A serine at the start of a helix, just after an aspartate, marked the site examined here on a phosphopantetheine-binding protein from Actinomycetes. The binder was an antibody Fv. Because all structures and outcomes were computed rather than measured, every effect on binding should be read as a prediction.

Target sequence: MNREQTVEHIRVALSKVLDREIAQLSEDVRLVEDLSLDSTSVIELLMALEDIMGVELDVEDLQPEVFETVASLADYLVT

Starting antibody: VH: EVQLVESGGGLVQPGGSLRLSCAASGFTSRSDNAHWVRQAPGKGLEWVASIFALLDMTYYADSVKGRFTISADTSKNTAYLQMNSLRAEDTAVYYCARVASYLAFDYWGQGTLVTVSS VL: DIQMTQSPSSLSASVGDRVTITCRASQSIKDHLAWYQQKPGKAPKLLIYSADNLESGVPSRFSGSRSGTDFTLTISSLQPEDFATYYCQQFNSEPYTFGQGTKVEIK

The predicted pose of the binder on its target:
């Protein structure tokens, strides 16, 4: 999966979690500070991404910095 | 086999302190969260506290805010509830719970009894 | 805070009866509603997640539904092992509030 498709998956997942359409998503957007995601929203985001991408994410690879920005989340997902 | 085992309950006087532990085993996903739910004798369920250790976020019910502290040691897969300034109304069975596959508490321990009495 | 108003607080029923328990949220919680069963001296057990999805191993006589902020747990034909207390819970945002519970008793 290429990076552009991965960022599109993140945009779709965030639109569902925030219950609003996100027309464009900059990679430097901060998930907590800019989008006001709380812990429940982050869990929902991970579940939505797993559904969209058809995979189970490996919890052992998750680090706090993964959720800093759209870019850091995309970096994690392409690997 | 997924298991949650609480410990640390007991009898304590008002104003006292206890530390509850919740040891988890068998989890393969969403292992970064833990939650405490209590049930006073003959009463309903009351959410107490949550920790999302990956995000370093903690949340507390108003009834315990400032007195209770939730924490986790992810290397031991164990969550803790430090309970200070205990009151009679804190008497309850304390359950730990986890969110794993769904937005719900899909795993629960068997509970540990805390009795706050003179 | 999101309040969960559960009704009735108790009911008496016979084996084979259809039982309906309702929960109303004070504001939108999407589908983020779970139903739990609790028997005396035991931890709660998850029955329904995401308003209408049956947890693995739960009998098909249990079902959930949503209409706006109104949620319903239905037991289509009550069995002896279903006499218990049932709770709804929202998991949309902190505090993750529970309904007051519904005790289902033998008539």

Numbering runs sequentially along each chain. Antibody residues carry the prefix HC (heavy chain) or LC (light chain), while unprefixed residues, such as that serine, S39, belong to the target. Each design was built on, and compared with, the best one so far, termed the reference.

## Design 1: HC 54 and LC 30

Following HC L54→T + LC K30→T, predicted binding was about as strong as before, and the starting antibody remained the reference. In CDR-H2, leucine had lain against L62, Q63 and F67, whereas threonine kept only L62. In CDR-L1, lysine's hydrogen bond to the V17 backbone gave way to a glancing contact with D19. The contacts did not explain why these losses were tolerated.

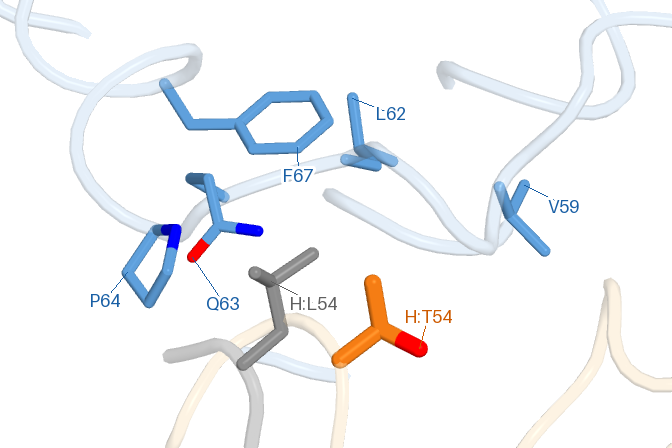
HC L54→T near L62, Q63 and F67, with the old side chain gray, the new one orange and target residues blue. Each close-up shows one of several predicted models, with close polar atoms joined by dashes; the text follows the consensus of the predictions, so the two can differ.

## Design 2: HC 55 and LC 96

With HC L55→I + LC Y96→E in place, the binder underperformed the reference in the prediction and could not be placed reliably. The CDR-H2 leucine had rested on S39, V42 and F67, and the CDR-L3 tyrosine had hydrogen-bonded to T40. Either altered branching or added negative charge beside an acidic surface may have been responsible.

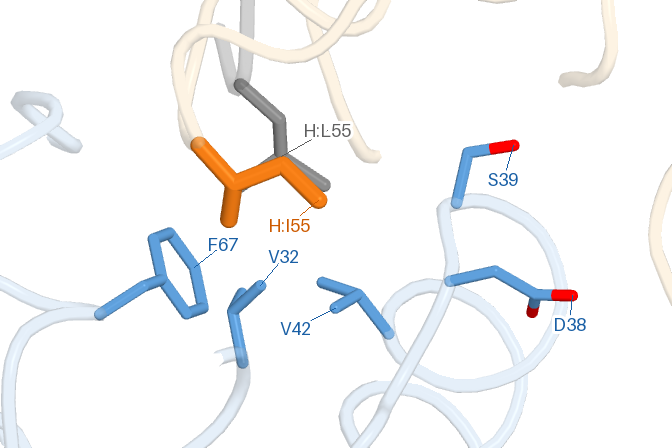
HC L55→I beside S39, V42 and F67.

## Design 3: HC 59 and HC 103

Introducing HC Y59→R + HC L103→D sharply decreased predicted affinity and left the binding orientation uncertain. The tyrosine had lain on S39, hydrogen-bonding to its side chain and backbone, while the CDR-H3 leucine had covered I43 and E44. Aspartate would plausibly suit neither that hydrophobic residue nor that acidic one, although its effect was not isolated.

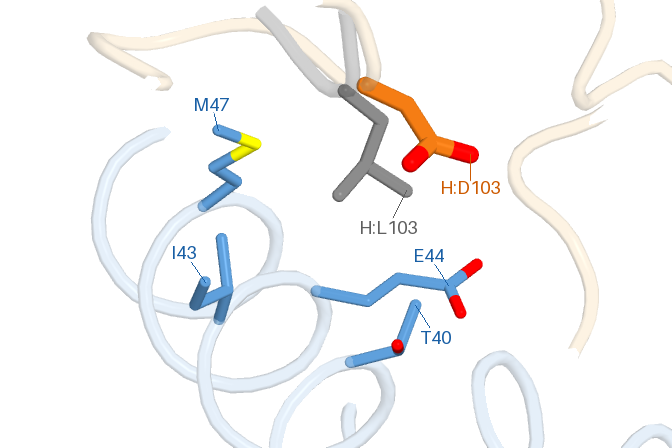
HC L103→D near I43 and E44, with the variant laid onto the earlier design's pose.

## Design 4: HC 29 and LC 93

Following HC S29→D + LC S93→L, the binder was expected to bind more weakly, and no dependable arrangement emerged. The serines, in CDR-H1 and CDR-L3, had only grazed V59 and T40 respectively, so their contacts offered little explanation.

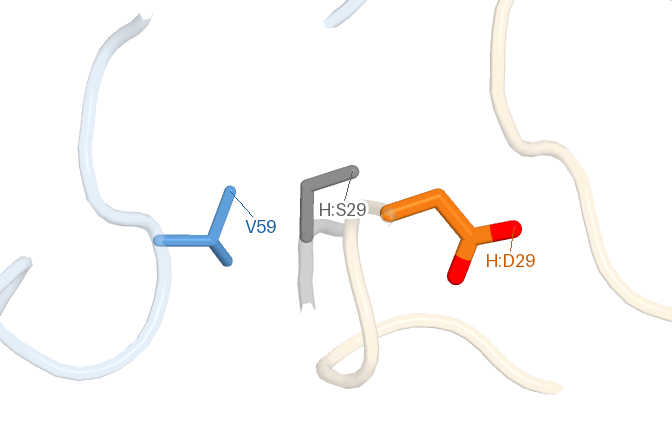
HC S29→D near V59.

## Design 5: HC 33 and LC 30

With HC N33→I + LC K30→R in place, the binder was predicted to outperform the reference, and replaced it. The CDR-H1 asparagine had made no stable contact, but isoleucine settled against S39 and I43. Arginine preserved the hydrogen bond to the V17 backbone and added a salt bridge to E44. Nearby, HC F52 gained V42, while HC Y59 lost its bond to the S39 side chain. Added nonpolar contact and charge pairing could both have helped.

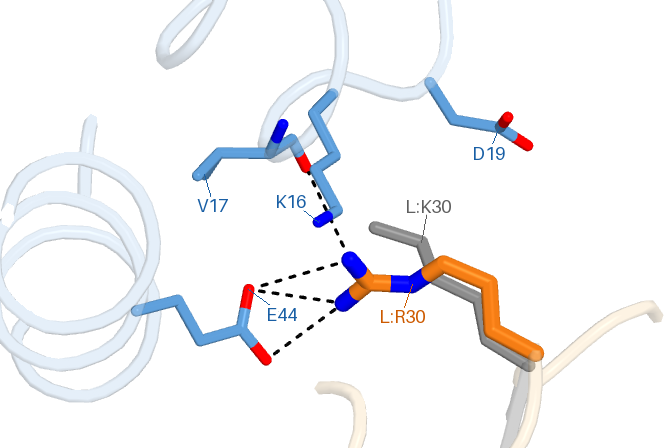
LC K30→R among K16, V17, D19 and E44.

## Design 6: LC 30

Introducing LC R30→F decreased computed affinity. Phenylalanine leaned on D19 but formed neither the V17 hydrogen bond nor the E44 salt bridge. An uncharged ring was apparently a poor substitute for arginine between acidic residues.

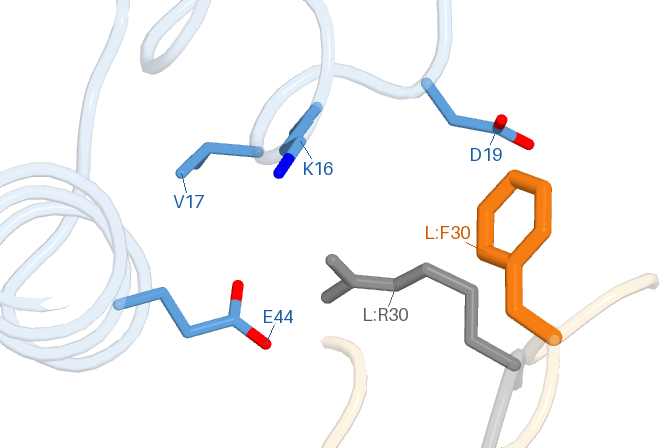
LC R30→F near V17, D19 and E44.

## Design 7: LC 30 again

Following LC R30→W, modelled binding was weaker. Tryptophan likewise exchanged arginine's polar bonds for contact with D19, and LC H32 no longer pressed against E44. Since both aromatics fell short, charge pairing probably mattered more here than bulk.

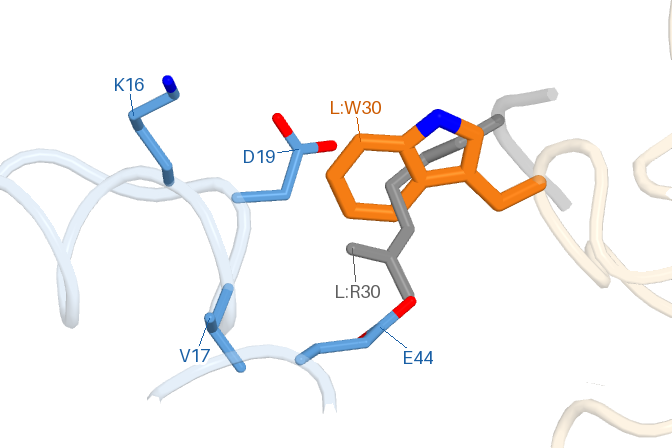
LC R30→W near V17, D19 and E44.

## Design 8: HC 55 and LC 96

With HC L55→F + LC Y96→P in place, the binder fell far below the reference in the prediction, and its position was unresolved. The leucine had fitted against V42, P64 and F67, where a ring may have been too large. Proline, for its part, could not supply tyrosine's hydrogen bond to T40 and may have distorted CDR-L3.

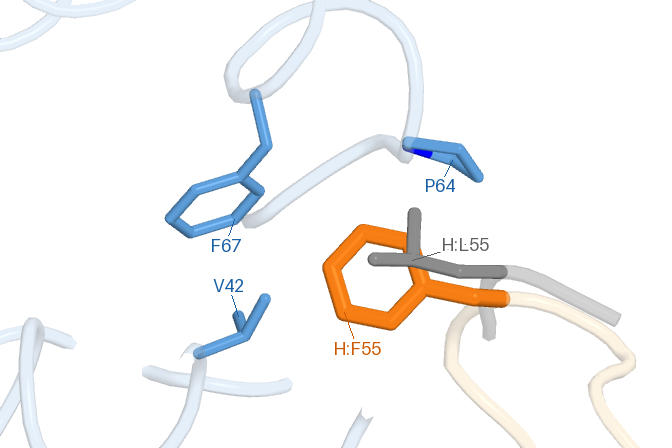
HC L55→F beside V42, P64 and F67.

## Design 9: HC 103 and LC 93

Introducing HC L103→I + LC S93→R lowered predicted affinity. Leucine had spanned T40, I43, E44 and M47, whereas isoleucine held no lasting contact, suggesting that shape mattered as well as hydrophobicity. Serine had brushed D38, and arginine merely brushed S36 and D38 without forming a salt bridge. HC Y59 also lost its hydrogen bond to the S39 backbone.

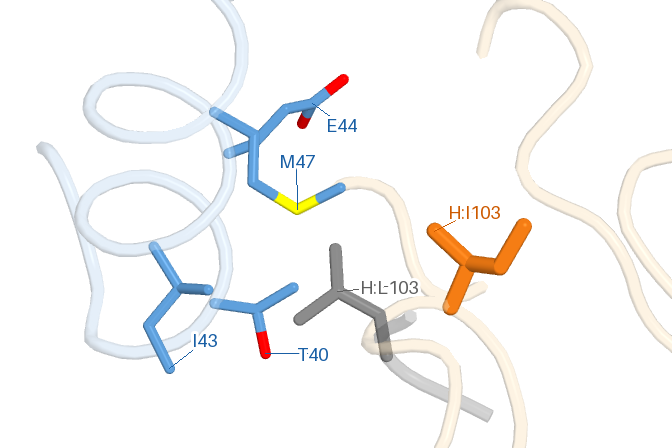
HC L103→I near T40, I43, E44 and M47.

## Design 10: HC 54

Following HC L54→A, the binder was predicted to bind more weakly. Leucine had rested on L62, but alanine only skimmed V59, L62, Q63 and P64. HC Y59 lost its bond to the S39 backbone, and gains elsewhere, including a salt bridge from HC R30 to E50, did not compensate. Alanine was probably too small to hold L62, which threonine had still reached in design 1.

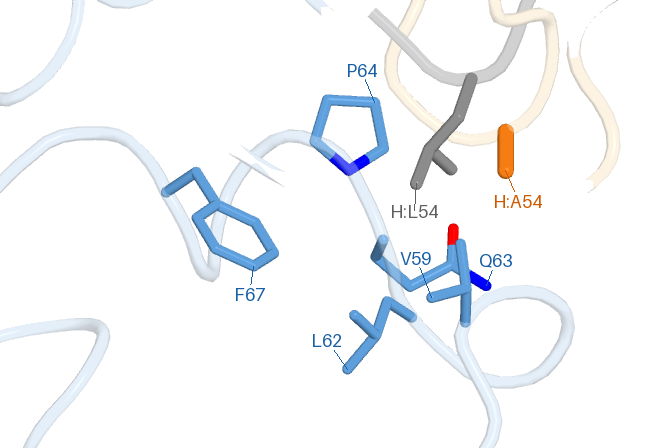
HC L54→A near V59, L62, Q63 and P64.

## Design 11: HC 55 and HC 101

With HC L55→V + HC S101→L in place, computed binding fell far short of the reference, and the complex could not be modelled with confidence. Valine may have been too short to reach V42, P64 and F67 as leucine had. Alternatively, the new CDR-H3 leucine may have crowded M47, which serine had only just reached.

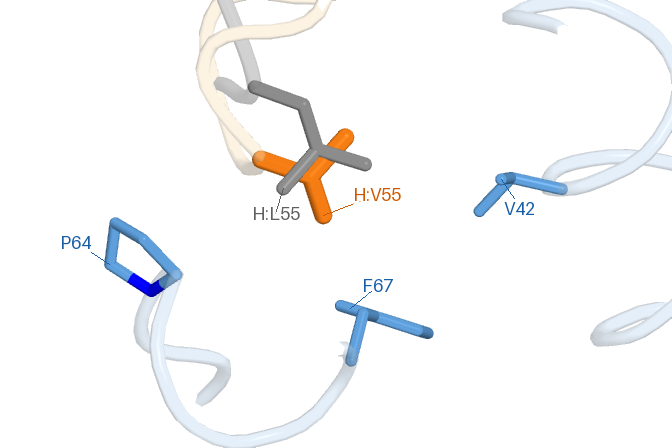
HC L55→V beside V42, P64 and F67.

## Design 12: LC 94

Introducing LC E94→Y increased predicted affinity, and this design became the reference. The CDR-L3 glutamate had hydrogen-bonded to S39 but lay close to the similarly charged D38. Tyrosine kept the bond without the charge, so relief of repulsion was the likely benefit. HC R30 also gained a salt bridge to E50.

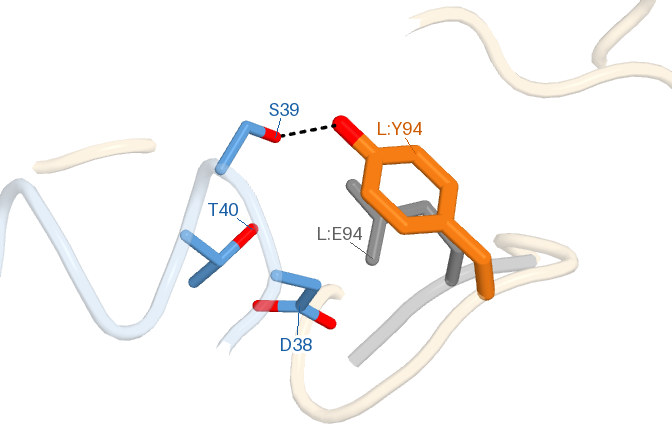
LC E94→Y near D38, S39 and T40.

## Design 13: HC 103 and LC 94

Following HC L103→N + LC Y94→H, binding was expected to weaken. Asparagine retained leucine's contacts with T40 and I43 and hydrogen-bonded to the T40 backbone, but lost E44. Histidine bonded to D38 where tyrosine had bonded to S39. These new polar bonds apparently did not repay what was given up.

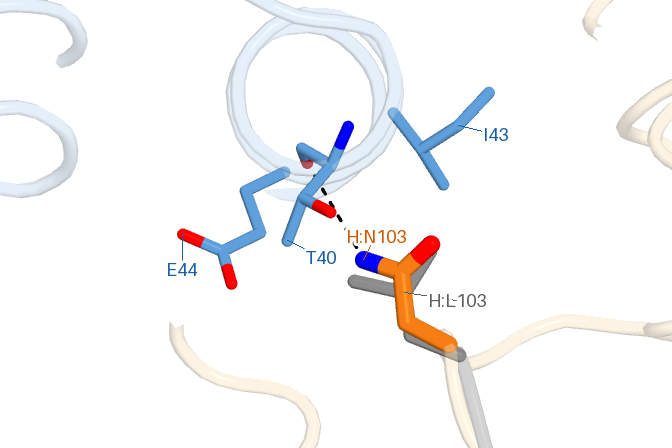
HC L103→N near T40, I43 and E44.

## Design 14: HC 30 and HC 99

With HC R30→K + HC V99→T in place, the binder outperformed the reference in the prediction and succeeded it. The CDR-H1 arginine had formed salt bridges with E50 and E56. Lysine instead lay along E60 and donated hydrogen bonds to the backbone of E60 and L62. Neither residue at HC 99, in CDR-H3, made steady contact, but an indirect effect on that loop could not be excluded.

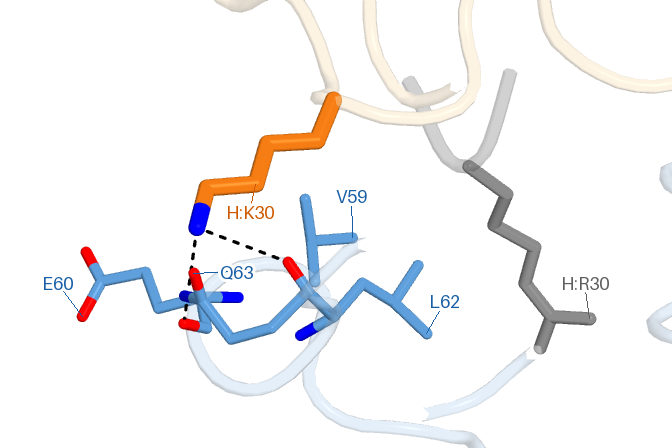
HC R30→K near E60 and L62, with the old binder laid onto the new pose.

## Design 15: HC 55 and HC 57

Introducing HC L55→M + HC M57→H greatly decreased modelled affinity. At HC 55, methionine kept V42 and F67 but lost P64. At HC 57, histidine kept V32 but lost D38 and S39. HC L54 gained contact with F67, yet the poorer fit of the two new CDR-H2 residues seemed to outweigh this.

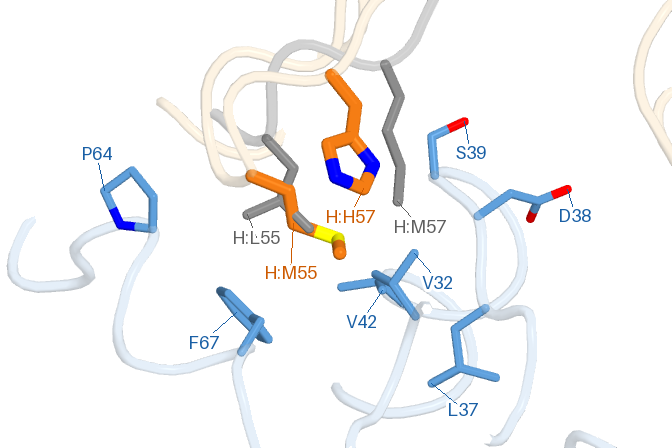
HC L55→M + HC M57→H among V32, D38, S39, V42, P64 and F67.

## Design 16: HC 31 and HC 103

Following HC S31→G + HC L103→F, predicted binding was weaker. Glycine, like serine, only grazed I43. Phenylalanine kept leucine's contacts with I43 and E44 but traded T40 for M47. That shift, or a more flexible CDR-H1, might account for the decline.

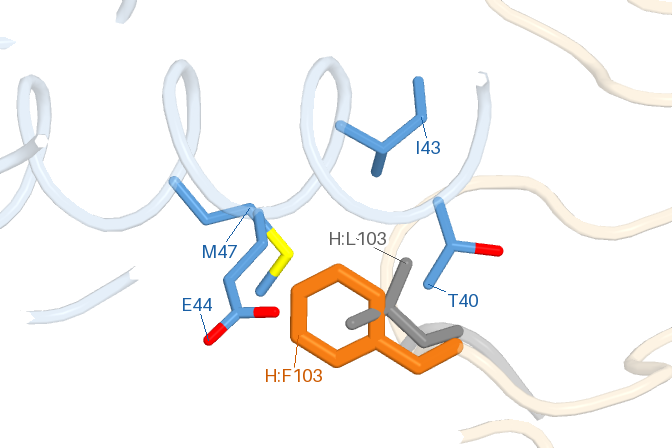
HC L103→F near T40, I43, E44 and M47.

## What the predictions favored

The best binder was design 14, carrying HC R30→K + HC N33→I + HC V99→T + LC K30→R + LC E94→Y. It was predicted to bind far better than the starting antibody, through a confidently modelled interface.

Final sequence: VH: EVQLVESGGGLVQPGGSLRLSCAASGFTSKSDIAHWVRQAPGKGLEWVASIFALLDMTYYADSVKGRFTISADTSKNTAYLQMNSLRAEDTAVYYCARTASYLAFDYWGQGTLVTVSS VL: DIQMTQSPSSLSASVGDRVTITCRASQSIRDHLAWYQQKPGKAPKLLIYSADNLESGVPSRFSGSRSGTDFTLTISSLQPEDFATYYCQQFNSYPYTFGQGTKVEIK

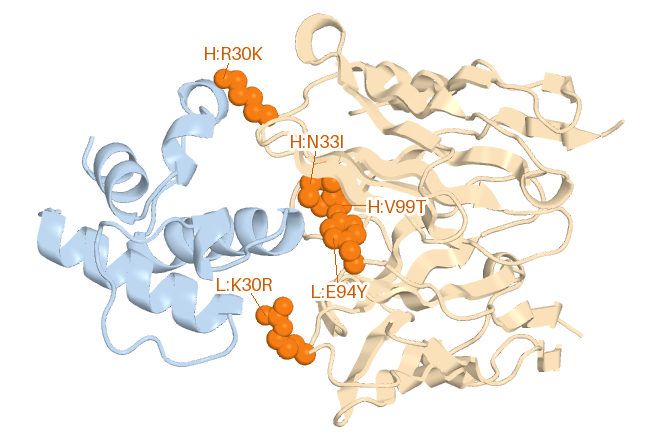
The final complex, with the target pale blue, the binder pale orange and side chains differing from the start shown as orange spheres.

The predictions favored nonpolar side chains across the centre of the site. HC I33 and HC F52 covered S39, with the latter extending to V42 and I43, while HC M57 lay over V32, D38 and S39. Leucines served at HC 54 against L62 and P64, at HC 55 against V42, P64 and F67, and at HC 103 against T40, I43 and E44. Every design replacing HC L55 or HC L103 fared worse, although each carried a second change.

Around this centre, the models favored uncharged hydrogen-bonding groups, with HC Y59 and LC Y94 addressing S39 and LC Y96 addressing T40. The acidic margins suited basic or polar partners: LC R30 bridged E44 and the V17 backbone, LC H32 bonded to E44, and HC K30 engaged the backbone of E60 and L62. The clearest features to avoid, each supported by a single change, were negative charge at LC 94 beside D38, an aromatic ring in place of LC R30, and a side chain as small as alanine at HC 54.